Substitutions in a nanobody designed against metalloproteinase inhibitor 4

The site on metalloproteinase inhibitor 4 posed a mixed chemical problem: its strands presented aliphatic and aromatic side chains, while its loops carried acidic and other polar groups. A binder had to cover the nonpolar surface without leaving buried polar atoms unpaired. All structures and outcomes described here were computed, and none was tested experimentally.

Target sequence: MPWSPLDALSWALVLRLLALLRPPGLGEACTCAPAHPQQHVCHSALVIRAKISSEKVVPASEDPTDTQKLIRYEIKQIKMFKGFEKAKDVQYVYTPFDSSLCGVKLETNSQKQYLLTGQILSDGKVFIHLCNYIEPWEDLSWVQRESLNHHYHQNCGCQITTCYAVPCTISAPNECLWTDWLLERKLYGYQAQHYVCMKHVDGICTWYRGHLHLRKEYVDIIQP

Starting nanobody (VHH, 126 residues): EVQLLESGGGEVQPGGSLRLSCAASGFLFYLSVMSWYRQAPGKQREWVSTIDISDDIAYAESVKGRFTISRDNAKNTLYLQMSSLRAEDTAVYYCAARDAAAGPWDDPREELYQYWGQGTLVTVKP

Computed backbone of the complex, before any changes:
Amino acid sequence: MPWSPLDALSWALVLRLLALLRPPGLGEACTCAPAHPQQHVCHSALVIRAKISSEKVVPASEDPTDTQKLIRYEIKQIKMFKGFEKAKDVQYVYTPFDSSLCGVKLETNSQKQYLLTGQILSDGKVFIHLCNYIEPWEDLSWVQRESLNHHYHQNCGCQITTCYAVPCTISAPNECLWTDWLLERKLYGYQAQHYVCMKHVDGICTWYRGHLHLRKEYVDIIQP
Amino acid sequence: EVQLLESGGGEVQPGGSLRLSCAASGFLFYLSVMSWYRQAPGKQREWVSTIDISDDIAYAESVKGRFTISRDNAKNTLYLQMSSLRAEDTAVYYCAARDAAAGPWDDPREELYQYWGQGTLVTVKP
């Protein structure tokens, strides 16, 4: 059948609708390589606990022809776990405005606290994105909260390797195998929540399971 | 339009030096992880060096102590200072850029790099 003007318009609409229905991860999406929380701490220049006071959209470039934007978050730093030598008190963090460029959306002007990991740019700005380790503080396990103080940072000499399928075997003495995806079908499973890859004095690294238990003080209160 | 344009290649005697440049446009250079790769004739392309958005640097073992990577965010330019050149350094050198969020900054896998230059030839005479 010959094409009519209405048929050509219909095909154009179908092609546009198909483009709109494409999953974000197939052509334009922010795609993150998985990393254990310890790896995030080791690879990040900055690790802080903070509340978010406000946000402001700012230009990403001084070039007036560049329309790209950043979100500047004003933060109240509660505690710094890493990055003290480069920044004593962080007042602002920056992220891409567009989520397709891995921008992060944080709740502002609330009591909600976050763990933030990120990088420090050459001009001193703190930069965060969706593939950093960014979590509400209340969602961290007890082991993670304790490990942020020392254990993660002290063990950056260890390698953590993601296992996607069997066989998955240790190839170096300082290597721990991260198996949450293989065993639990999720990136941040039990091993991410409760284990630290710890370096022994002989350079061998092994998984150390932090203890999940109530302190005796809390148990005594419940069972006088 | 994203562009990466390498320059500074040429012929050099063993032990000599060259400085490669990569002019970048069409993306936010200061938020990109930048790398150099090289490909000798008949061989697979290999990673040479990476510099991240915090100016942390990694080198391939074969070039440590001889090559220096640097970046100038004001000029949107990546550099590779090559010294003590050897015949085995003869290759086409490629500039590559990726989003900082694509993975750990020091991951040398080529598939993480979104943008590539056309390359500049470095020939170290025998």

Residues were numbered sequentially along each chain, not by an antibody scheme, and belong to the nanobody unless assigned to the target. Each mutant was compared with the baseline, the best design up to that point.

1. Phe27→Tyr and Tyr30→Leu, when placed in CDR1 of the starting design, shifted predicted binding very unfavorably. Phe27 had only grazed target Gln68, whereas Tyr30 had hydrogen-bonded to the backbone of target Ala60 and rested against target Ala60 and Leu121. The mutant could not be placed reliably. Leucine's side chain cannot donate a hydrogen bond, which may have contributed.

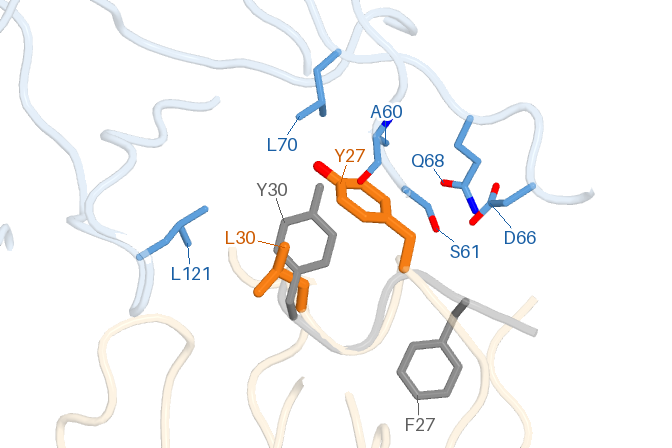
Tyr30→Leu and Phe27→Tyr overlaid on the baseline pose near target Ala60, Gln68 and Leu121, with old side chains gray, new ones orange and target residues blue. These views use one predicted model apiece and draw its polar contacts as dashes; only those that persist from model to model count as bonds in the text.

2. Following Leu28→Asn in CDR1 and Ser54→Tyr in CDR2, the modelled complex was about equally stable. Leu28 had lain against target Ala60 and Gln68, and Ser54 had hydrogen-bonded to target Gln119 and the target Ile120 backbone. The mutant adopted a different pose, with Asn28 bonding to the backbone of target Ser100 and contacting target Leu101, and Tyr54 meeting target His43. Neither substitution was retained.

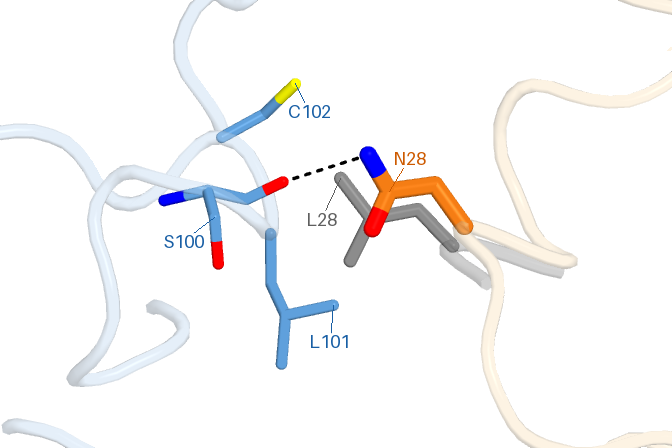
Leu28→Asn near target Ser100 and Leu101, with the old binder overlaid on the new pose.

3. The Ala100→Leu and Gly103→Ile changes in CDR3 greatly hurt predicted binding. Ala100 had brushed target His129, and Gly103 target Ala33. No dependable pose emerged, possibly because the added bulk did not fit or the loop needed glycine's flexibility.

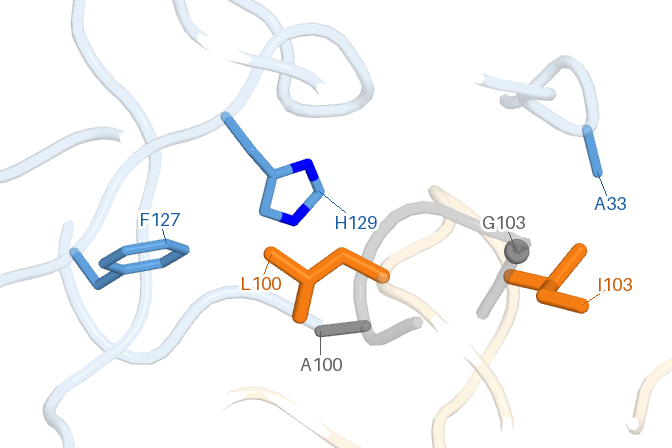
Ala100→Leu and Gly103→Ile with target Ala33, Phe127 and His129.

4. The predicted effect of Leu28→Thr and Asp99→Asn was stronger binding. Where leucine had packed against target Ala60 and Gln68, threonine hydrogen-bonded to target Asp66 and Gln68, suggesting that a hydroxyl suited this polar loop. Residue 99 lost its charge but still only skimmed target Leu101. Asp52 replaced Ser54 in bonding to target Gln119, and Asn73 lost its hydrogen bond to target Ser122. Both substitutions entered the baseline, their contributions unresolved.

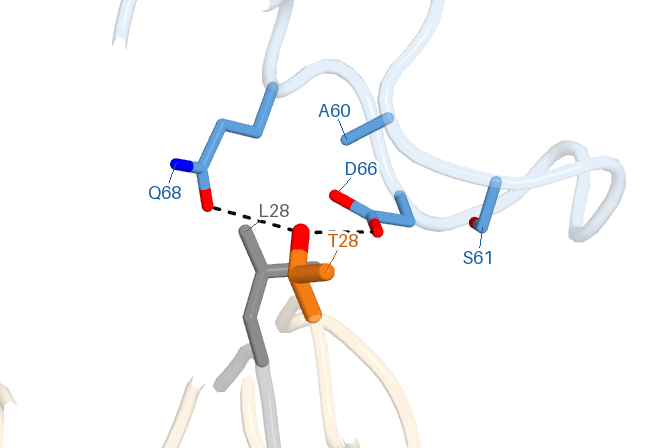
Leu28→Thr with target Ala60, Asp66 and Gln68.

5. Gly26→Glu and Thr28→Val, when placed in the new baseline, shifted computed binding sharply for the worse. Gly26 had made marginal contact with target Thr65, and the mutant's pose was uncertain. Valine matches threonine's shape but lacks the hydroxyl that could bond to target Asp66 and Gln68, while glutamate may have been repelled by that acidic loop.

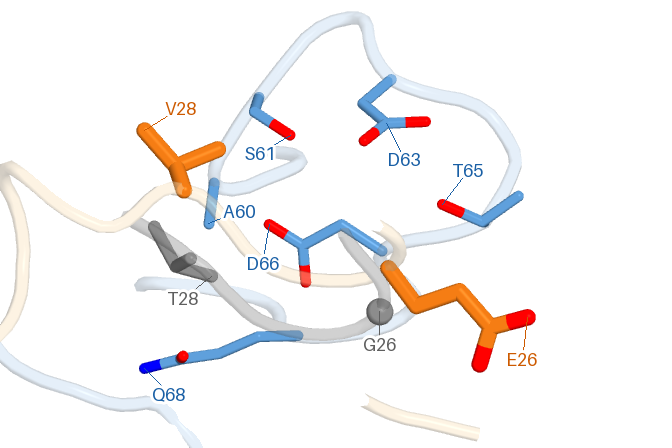
Thr28→Val and Gly26→Glu overlaid on the baseline pose near target Thr65, Asp66 and Gln68.

6. Following Thr28→Val and Leu31→Gly, the complex was predicted to be far less stable and had no well-defined arrangement. Besides the hydroxyl at position 28, this mutant lost the leucine side chain that had covered target Leu121 and Phe127. Either loss could have been responsible.

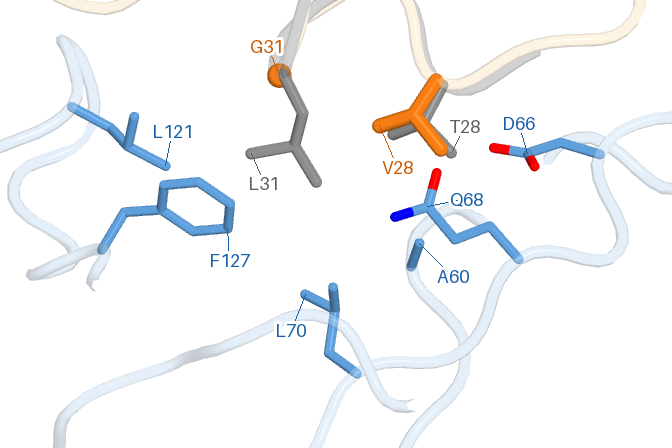
Thr28→Val and Leu31→Gly overlaid on the baseline pose near target Asp66, Leu121 and Phe127.

7. The Ile53→Val and Ala101→Glu changes severely hurt modelled binding. Ile53 had packed against target Gln119, Leu121 and Phe127, and Ala101 against target Cys102, His129 and Cys131. The new contacts could not be established, but valine may have loosened the first patch, and glutamate may have forced bulk and charge into the second.

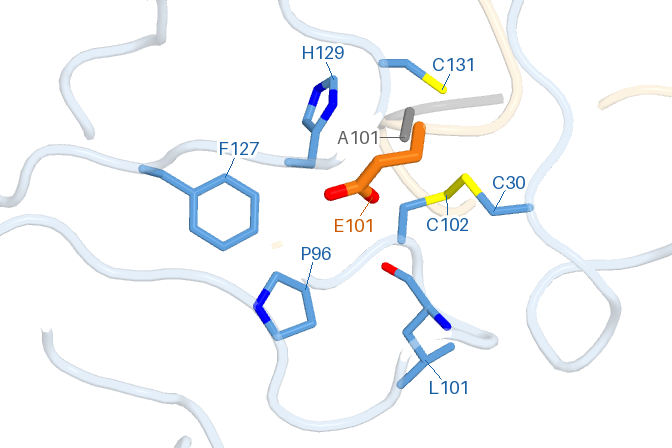
Ala101→Glu overlaid on the baseline pose near target Cys102, His129 and Cys131.

8. The expected effect of Thr28→Lys and Gln114→Met was much weaker binding. Gln114 had made no persistent target contact, and the mutant found no reliable pose. Although lysine complements the charge of target Asp66, it may have been too long to reproduce threonine's hydrogen bonds.

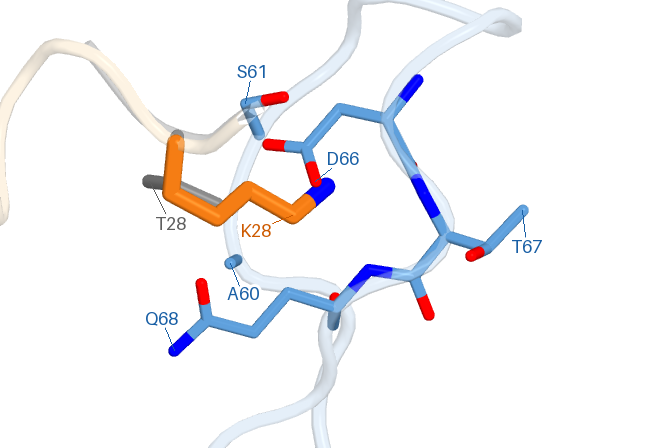
Thr28→Lys overlaid on the baseline pose near target Asp66 and Gln68.

9. Tyr30→Arg and Ala101→Gly, when introduced into the baseline, gave a large unfavorable shift in predicted binding. They removed the ring lying against target Ala60 and Leu121 and the methyl group meeting target Cys102, His129 and Cys131. No trustworthy pose resulted, and the two effects could not be separated.

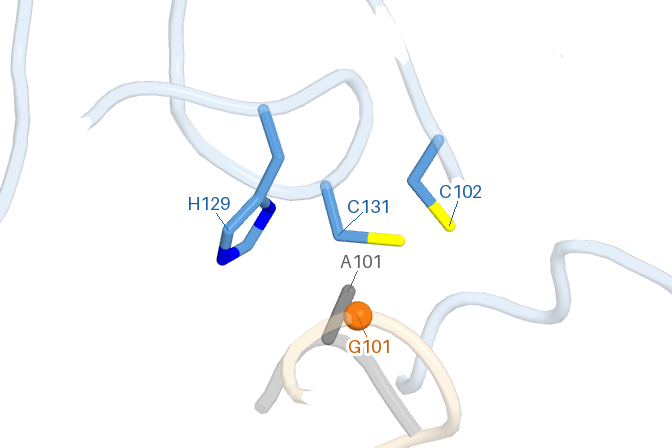
Ala101→Gly with target Cys102, His129 and Cys131.

10. Following Leu31→Asn and Ser54→Asp, the computed complex was much less stable, and its geometry was unresolved. Asparagine probably suited nonpolar target Leu121 and Phe127 less well than leucine had. Aspartate, lacking serine's hydroxyl donor, may also have broken the hydrogen bond to the target Ile120 backbone.

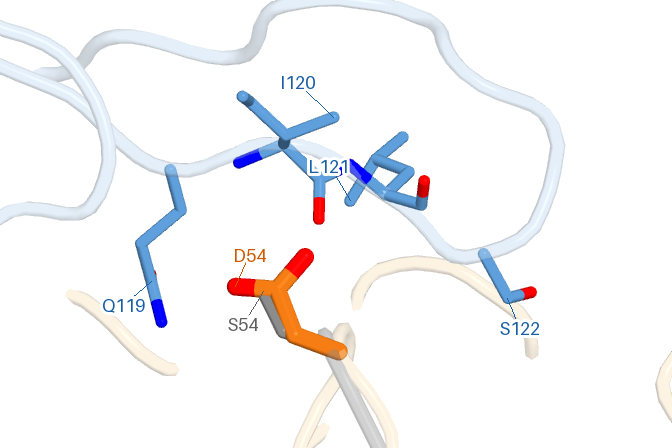
Ser54→Asp overlaid on the baseline pose near target Gln119 and Ile120.

11. The Phe27→Gly and Tyr115→Leu changes were predicted to hurt binding badly, leaving no credible pose. Phe27 had only grazed target Asp66 and Tyr115 had lacked a lasting contact, so the interface did not explain the result. These aromatic residues may have supported the nanobody's own loops.

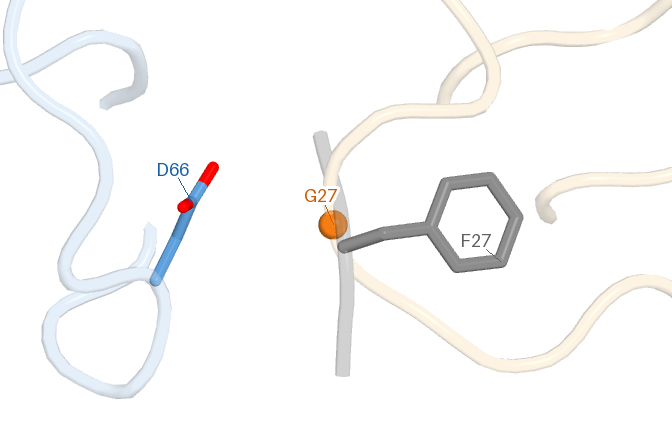
Phe27→Gly with target Asp66.

12. The modelled effect of Tyr30→Arg and Ala102→Gly was far weaker binding. Tyr30 had engaged target Ala60 and Leu121, whereas Ala102 had no regular target partner. The mutant could not be positioned with confidence, and the cause remained unclear, although another glycine might have made CDR3 too flexible.

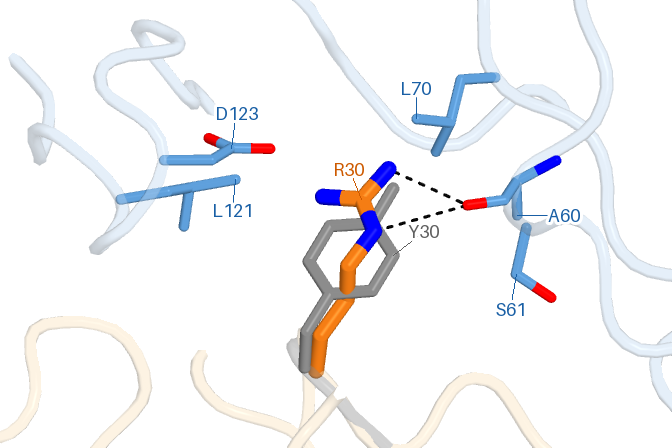
Tyr30→Arg with target Ala60, Leu121 and Asp123.

13. Leu31→Phe and Ala101→Arg, when placed in the baseline, shifted expected binding very unfavorably. Both enlarged side chains that already fitted against the target, Leu31 at target Leu121 and Phe127, and Ala101 at target Cys102, His129 and Cys131. Crowding was a plausible cause, though there was no reliable pose to show it.

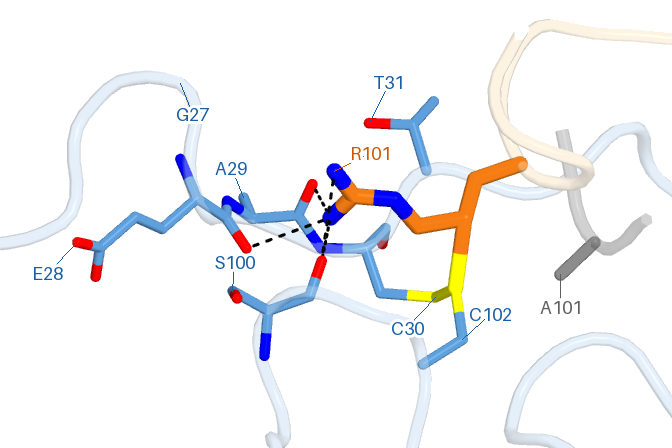
Ala101→Arg with target Glu28, Cys30, Ser100 and Cys102.

14. Following Tyr30→Arg and Ala100→Pro, the complex was predicted to be more stable. Arg30 gave up tyrosine's packing, kept the hydrogen bond to the target Ala60 backbone and formed a salt bridge with target Asp123. Pro100 lightly touched target Gln119 and Phe127 as well as target His129. Because Arg30 had also appeared in mutants 9 and 12, the accompanying substitution evidently mattered: proline may have stiffened CDR3 where glycine loosened it. This mutant became the baseline.

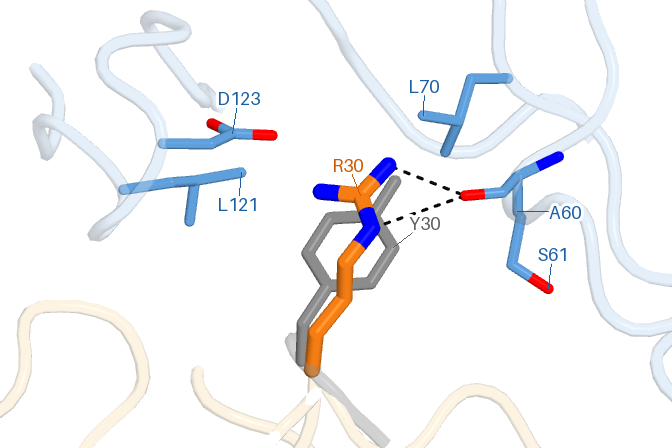
Tyr30→Arg with target Ala60, Leu121 and Asp123.

15. The Arg30→His and Leu31→Ile changes helped predicted binding. His30 retained the bond to the target Ala60 backbone but not the salt bridge. Ile31 covered target Leu121 and Phe127, without the contact that leucine had by then made with target Leu70. The Gly26 backbone gained a hydrogen bond to target Thr65, so CDR1 may have settled more favorably as a whole. Both substitutions were carried forward.

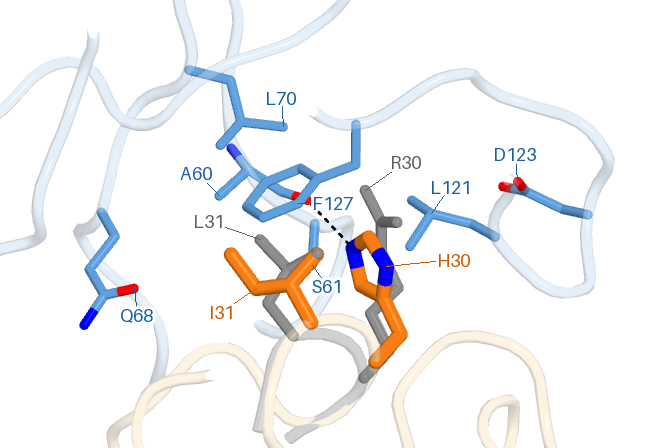
Leu31→Ile and Arg30→His with target Ala60, Leu121, Asp123 and Phe127.

16. The computed effect of Pro100→Thr and Ala101→Val was much weaker binding. Pro100 had rested on target His129 in the baseline, but Thr100 held no consistent contact. Val101 only brushed target Cys102 and His129, whereas alanine had fitted against both and target Cys131. Asn99 also lost a hydrogen bond to the target Leu101 backbone, suggesting that the branched side chains displaced CDR3.

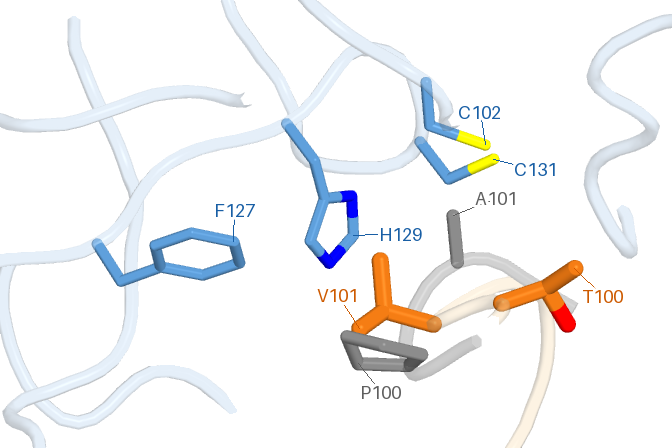
Ala101→Val and Pro100→Thr with target Cys102, His129 and Cys131.

Mutant 15 was the best design overall, differing from the start by Leu28→Thr, Tyr30→His, Leu31→Ile, Asp99→Asn and Ala100→Pro. Its predicted binding was far better than that of the starting nanobody, and its interface was modelled with moderate confidence.

Final sequence: EVQLLESGGGEVQPGGSLRLSCAASGFTFHISVMSWYRQAPGKQREWVSTIDISDDIAYAESVKGRFTISRDNAKNTLYLQMSSLRAEDTAVYYCAARNPAAGPWDDPREELYQYWGQGTLVTVKP

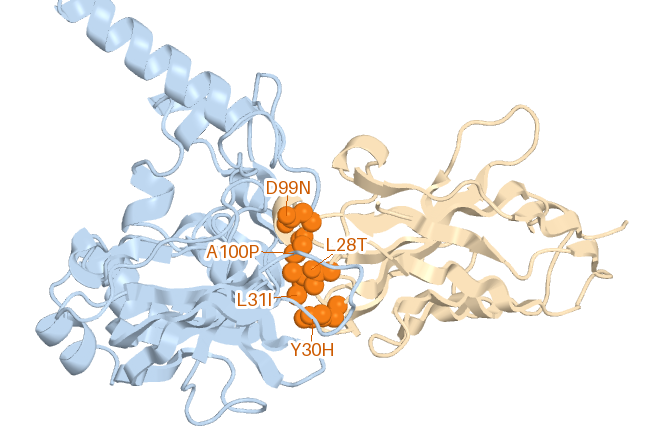
The final complex, with the target pale blue, the binder pale orange and side chains differing from the start as orange spheres.

The predictions favored aliphatic side chains, Ile31 and Ile53, over target Leu121 and Phe127, surrounded by hydrogen bonds. These came from a small hydroxyl residue, Thr28, at target Asp66 and Gln68, a donor such as His30 at the target Ala60 backbone, and Ser54 at the target Ile120 backbone. The Gly26 backbone and framework Asn73 and Asn76 added bonds to target Thr65, Ser122 and Asp63, respectively, and a salt bridge to target Asp123 was dispensable. In CDR3, the preferred arrangement placed Asn99 at the target Leu101 backbone, rigid Pro100 on target His129 and small Ala101 against target Cys102, His129 and Cys131.

Because substitutions were paired, individual preferences remained inferences. With that limit, the predictions favored avoiding valine or lysine at position 28, glycine, asparagine or phenylalanine at 31, anything larger or smaller than alanine at 101, and extra glycines in the binding loops.